The starting design is a nanobody modelled against a bacterial DUF952 domain-containing protein, with its CDR2 lying along a target strand and its CDR1, CDR3 and framework touching the neighbouring helices. All structures and outcomes here are computed, and none comes from an experiment.

Target: MPADIRPDKTYVFHFCRQKDWENAIETGRYHGSELDQRDGFIHFSTAGQVRETAALHLEGIQDLVLLQIEADSLGDALKWEPSRGGILFPHLYGALHIDQVIAAYPLQLDEAGQHIFPDLGQ

Starting nanobody: QVQLVESGGGLVQPGRSLRLSCAASGYTISGRIMAWYRQAPGKQRELVASIFKKNNALYADSVKGRFTISRDNGKNTVYLQMNSLKPEDTAVYYCNVAATNYWGQGTQVTVSS

Backbone model:
Amino acid sequence: MPADIRPDKTYVFHFCRQKDWENAIETGRYHGSELDQRDGFIHFSTAGQVRETAALHLEGIQDLVLLQIEADSLGDALKWEPSRGGILFPHLYGALHIDQVIAAYPLQLDEAGQHIFPDLGQ
Amino acid sequence: QVQLVESGGGLVQPGRSLRLSCAASGYTISGRIMAWYRQAPGKQRELVASIFKKNNALYADSVKGRFTISRDNGKNTVYLQMNSLKPEDTAVYYCNVAATNYWGQGTQVTVSS
């Protein structure tokens, strides 16, 4: 269960490349990364999971955009499933509609090459 | 009956500023992602900036730090403040409701010495 989310709202986050998100803005739907498409679902993270996900899988990538979505807007297609460490992660079975995104944050790198995250409020 | 009407384009010297406006009628922009695109002669249309529901914005790399998108939902209007204009910014600029066929007519921006 997403215990690190505010009691009245649950947010989930997705890392995408800026050009892929720009295409989604034009077409209306985002279908996930190559990895997401191979796995059959779009990988999301909670606010508490974003830093480790970036460090393990996205180190050094400069054109990342972090998308913020209210989990409730994704309905039953959002499933919470065990992944690394046996911890539940949010997986979206289906495309992400751009109307579900409430914010997009370009992620810059610090001097050590780690992504700098905005205040995610959770 | 949806109309997006751009204004504020013109001919300016490099380094100067322009402010584009996009007034919407027949459509409420609140809660929608709004975007500015541009198209130079002989080139494909490209996204310049988009603005999200929480007044959060994303920019193409070529305009970061120079352009600012904003919205006034009370006036049903989106703006593009364009500073430090360069000749490569010369294009027709279009306002769009993201992922729809609702486009403005475009406004010409020409940056020439």

Numbering runs sequentially along each chain, not by an antibody scheme. In CDR2, F52 rests against target W21, V101, A103 and A104, while K53 and K54 lean on target I102. Binder R32 forms a salt bridge with target D99, and binder I33 and A99 touch target I98. This design is the first reference, and each mutant is built on and compared with the reference of the moment.

The S50Y/N56A mutant is predicted to lose a great deal of affinity, and no reliable pose emerges. S50 only grazes target I25, whereas N56 contacts target A103 and A104 and hydrogen-bonds to the A104 backbone. Tyrosine may crowd the interface and alanine has no side-chain hydrogen bond to offer, but their effects cannot be separated.

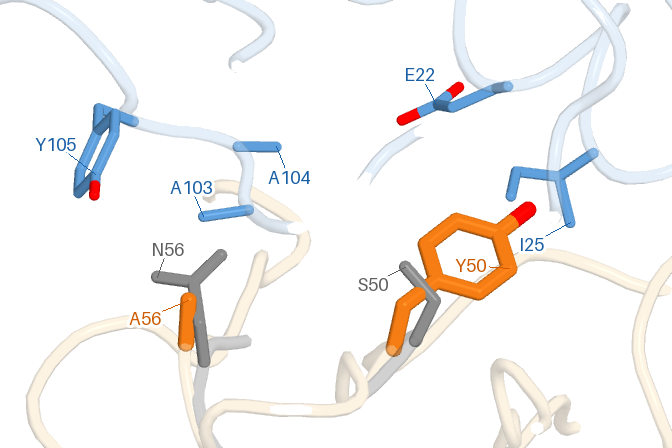
S50Y/N56A near target E22, I25 and A103 to Y105, with old side chains gray, new ones orange and target residues blue. In every panel, a dashed line is a polar contact in that particular model; only those that persist from model to model count as bonds in the text.

All told, F52L/A98M binds far more weakly in the model, again without a dependable pose. Leucine removes the ring beside target W21, while methionine lengthens a CDR3 residue that just brushes target I25 and I98. Either could spoil the fit.

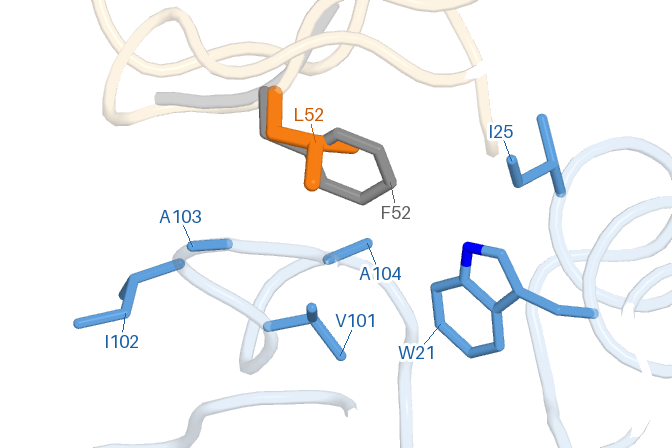
F52L laid onto the reference pose, with target W21, I25 and V101 to A104.

Given F52Y alone, the nanobody is expected to fall far short of the reference. It docks differently, with Y52 against target I102 instead of the patch around W21. The added hydroxyl may be hard to accommodate in this version of the loop.

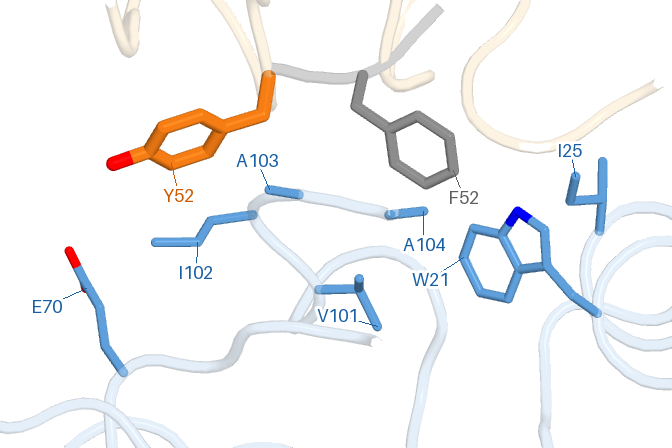
F52Y with target W21, I25, E70 and V101 to A104.

Predicted binding after Y59A deteriorates sharply, leaving no credible pose. Y59 hydrogen-bonds to target Q18 through its own backbone, which alanine retains, so the contacts do not explain the loss. The ring may support the nanobody's own structure.

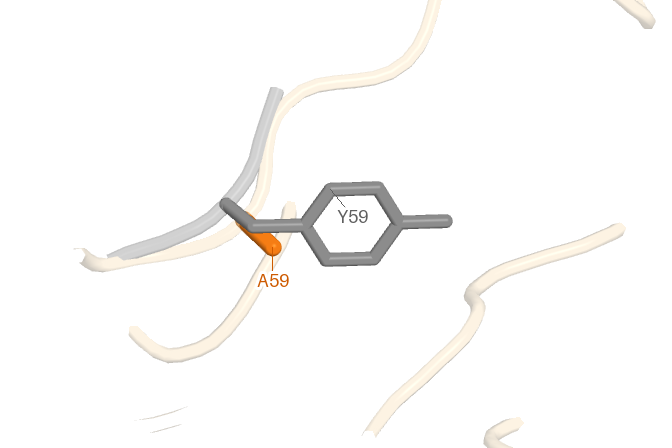
Y59A laid onto the reference pose, with no target residue close enough to draw.

Introducing K54M improves predicted binding. Lysine only leans on target I102, whereas M54 contacts both I102 and A103 and makes a main-chain hydrogen bond with I102. An uncharged, flexible side chain plausibly lets the loop settle against this nonpolar stretch of strand. Elsewhere, binder Y37 meets target E26 and binder A98 meets I25, although N56 stops packing against A104 and binder A99 loses a backbone bond to I25. This mutant becomes the reference.

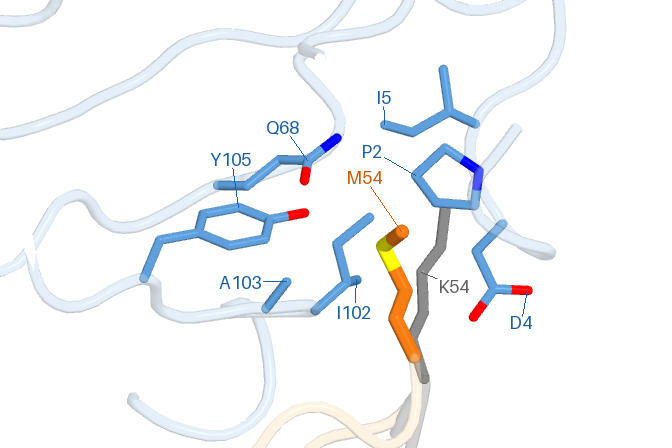
K54M with target I5, Q68, I102, A103 and Y105.

M54L/N56S is an affinity-enhancing change in the model. Leucine preserves the methionine's contacts, and the smaller serine keeps the hydrogen bond to the target A104 backbone while touching Y105 as well as A103. Framework Y37 also gains a hydrogen bond to target E26. Neither replacement can be credited alone, and both are carried into the new reference.

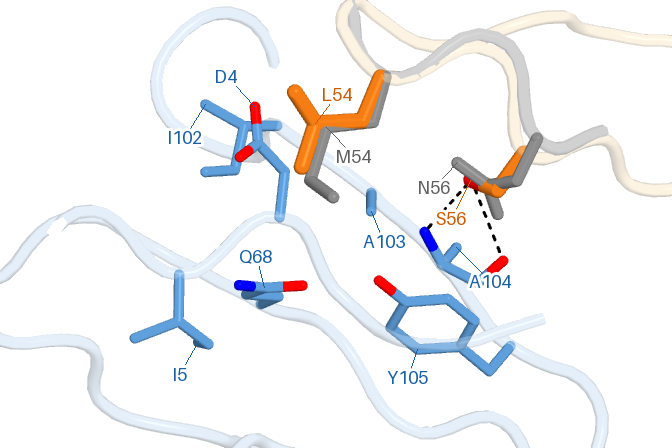
M54L/N56S with target Q68 and I102 to Y105.

On balance, F52Y/N101D is predicted to bind about as well as the reference. This time the tyrosine stays on the original patch and hydrogen-bonds to target W21, though it loses I102, and the bond from binder Y37 to target E26 disappears. Binder position 101, in CDR3, makes no lasting contact as either residue. Tolerance of tyrosine thus seems to depend on the rest of the nanobody. The reference stays.

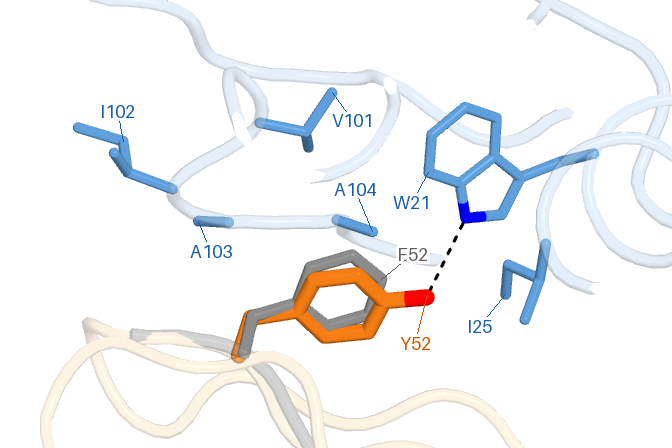
F52Y, from F52Y/N101D, with target W21, I25 and V101 to A104.

With F52I, binding is expected to drop far below the reference, and the model finds no convincing pose. Isoleucine is hydrophobic too, but its short, branched side chain probably cannot span the surface from target W21 to A104 as a flat ring does.

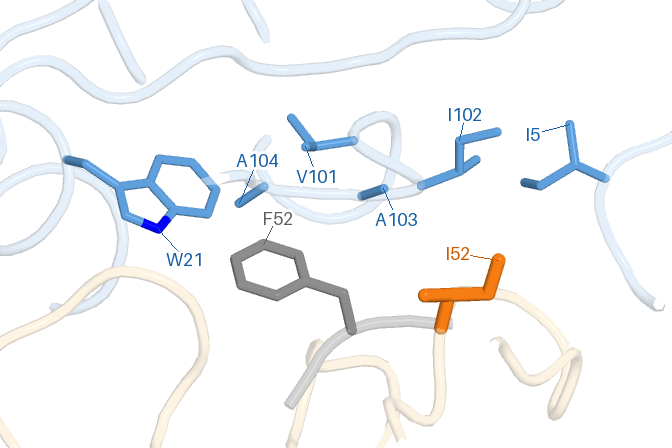
F52I with target I5, W21 and V101 to A104.

Computed binding after K53R remains comparable. Arginine keeps the lysine's packing and main-chain bond with target I102 and adds a salt bridge to target E70. That ion pair may be too exposed to water to contribute much, and the replacement is not kept.

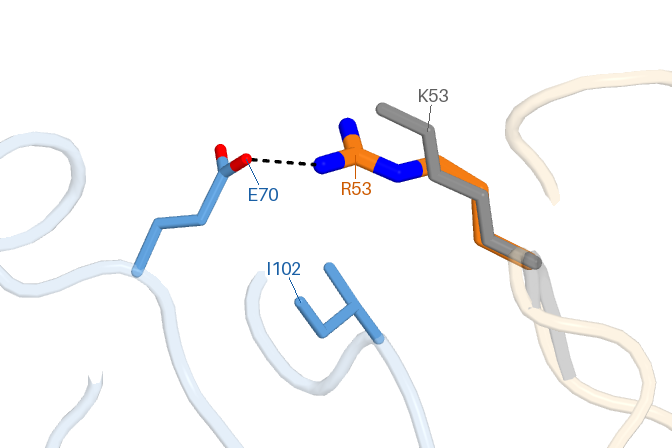
K53R with target E70 and I102.

Together, S56L/A98Y severely impairs predicted binding, and no trustworthy pose remains. Leucine lacks the hydroxyl that can bond to target A104, and tyrosine puts a large ring where alanine sits against target I25. Both add bulk at close contacts, so either could be responsible.

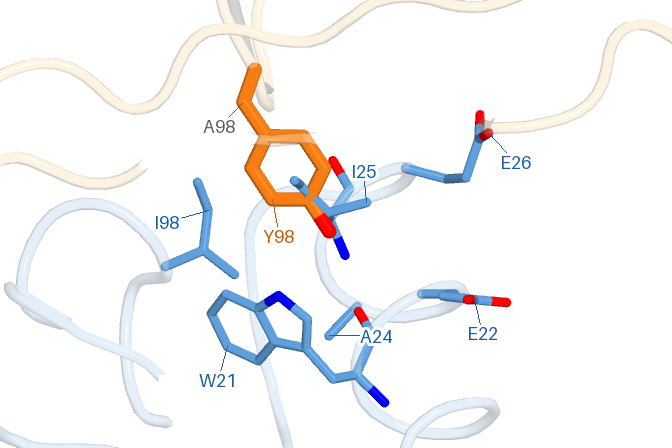
A98Y, from S56L/A98Y, laid onto the reference pose, with target W21, E22, I25, E26 and I98.

F52Y/L54F is modelled as an affinity-reducing change. Y52 again hydrogen-bonds to target W21 and gives up I102, and binder Y37 loses its bond to target E26. F54 retains the leucine's contacts and also reaches target Y11 and Q68. A wider footprint need not mean a better fit, though the loss cannot be pinned on either ring.

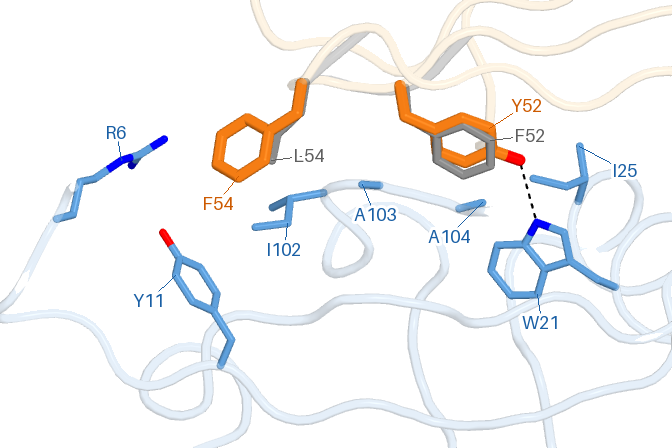
F52Y/L54F with target Y11, W21 and I102 to A104.

Overall, F52Y/A99G binds much like the reference in the prediction. Y52 makes the same exchange, and glycine trades the alanine's contact with target I98 for a backbone bond to target I25. Binder Y37 comes away from target E26 altogether. Gains and losses may cancel, and the reference is unchanged.

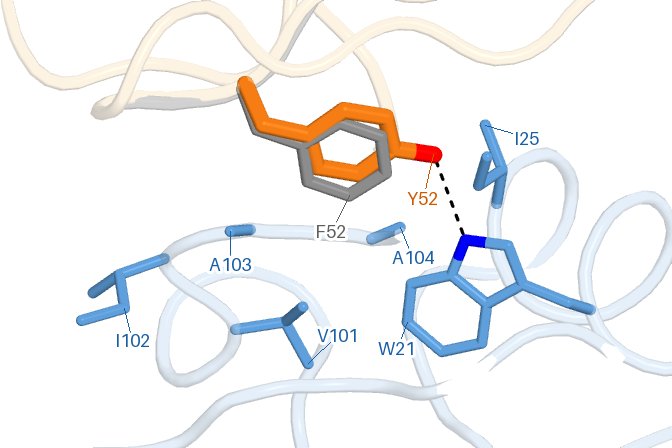
F52Y, from F52Y/A99G, with target W21, I25 and V101 to A104.

The L58Y mutant is expected to bind far less well than the reference. Leucine sits among target V65, A104 and P106, whereas tyrosine keeps only V65 and turns toward W21 and E22, hydrogen-bonding to the latter. Binder Y37 loses target E26, and K53 loses its main-chain bond to target I102, suggesting that the larger ring shifts the whole interface.

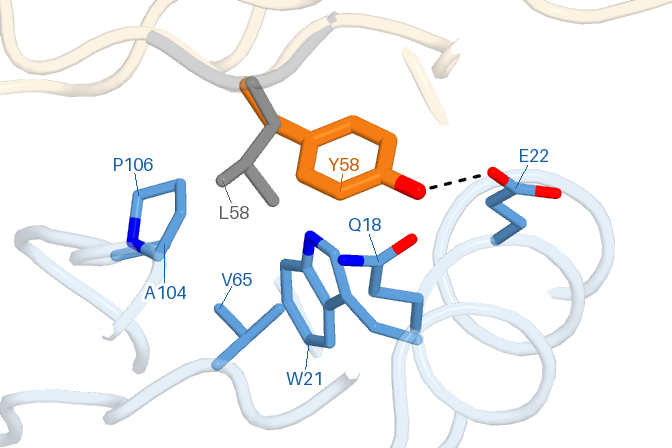
L58Y with target W21, E22, V65, A104 and P106.

Modelled binding after S56D worsens greatly. Aspartate still bonds to the target A104 backbone and touches A103, but packs against A104 in place of Y105. So small a change in contacts hardly explains the result. The likely cost is burying a charge against backbone and nonpolar side chains.

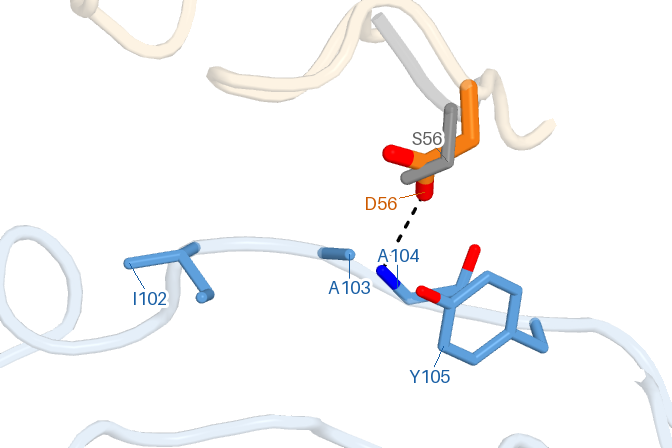
S56D with target I102 to Y105.

On its own, L58V badly weakens predicted binding, and the pose becomes uncertain. One carbon shorter, valine probably cannot fill the space between target V65, A104 and P106.

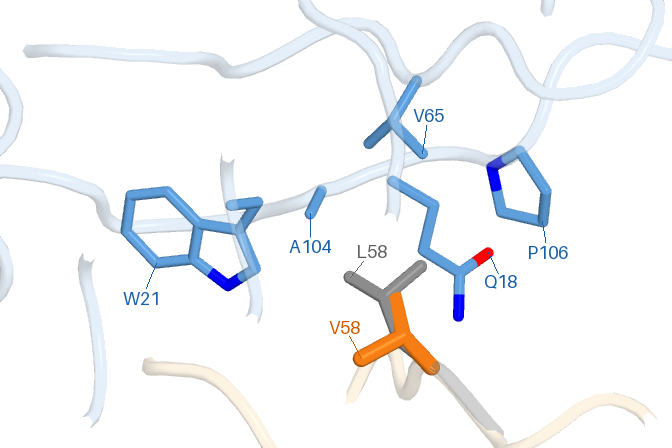
L58V laid onto the reference pose, with target W21, V65, A104 and P106.

L54W/L58I brings a large fall in computed affinity, with no well-defined pose. Tryptophan is much bulkier than the leucine on target I102 and A103, while isoleucine moves the branch point of the side chain facing target V65 and P106. The outcome fits a site sensitive to shape, but does not tell us which replacement matters.

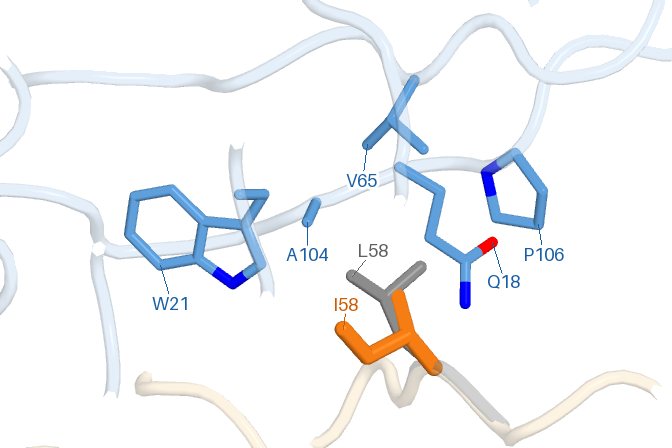
L58I, from L54W/L58I, laid onto the reference pose, with target W21, V65, A104 and P106.

The best design is therefore the start with K54L/N56S, which has a confidently modelled interface and is predicted to bind far better than the original.

Final nanobody: QVQLVESGGGLVQPGRSLRLSCAASGYTISGRIMAWYRQAPGKQRELVASIFKLNSALYADSVKGRFTISRDNGKNTVYLQMNSLKPEDTAVYYCNVAATNYWGQGTQVTVSS

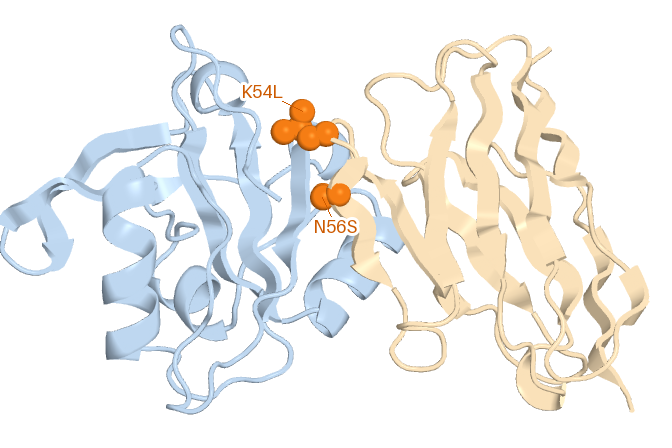
The final complex, target pale blue and nanobody pale orange, with the K54L and N56S side chains as orange spheres.

The predictions favor a closely fitted CDR2 along target V101 to P106. Binder position 52 wants an aromatic ring against target W21, most dependably phenylalanine, with tyrosine tolerated only in some contexts. Position 54 suits leucine or methionine over target I102 and A103, and position 56 a small, neutral hydrogen-bonding residue for the A104 backbone. Position 58 favors leucine, Y59 is best retained, and position 53 accepts lysine or arginine. Around this core, binder R32 pairs with target D99, Y37 and R45 engage target E26, and the CDR3 alanines touch target I25 and I98.

The models argue against isoleucine at binder position 52, a negative charge at 56, and valine or tyrosine at 58. Bulky residues at 50, 54 and 98 also warrant caution, although they appear only in paired replacements. Shape and uncharged packing along the strand seem to matter more than an extra polar contact.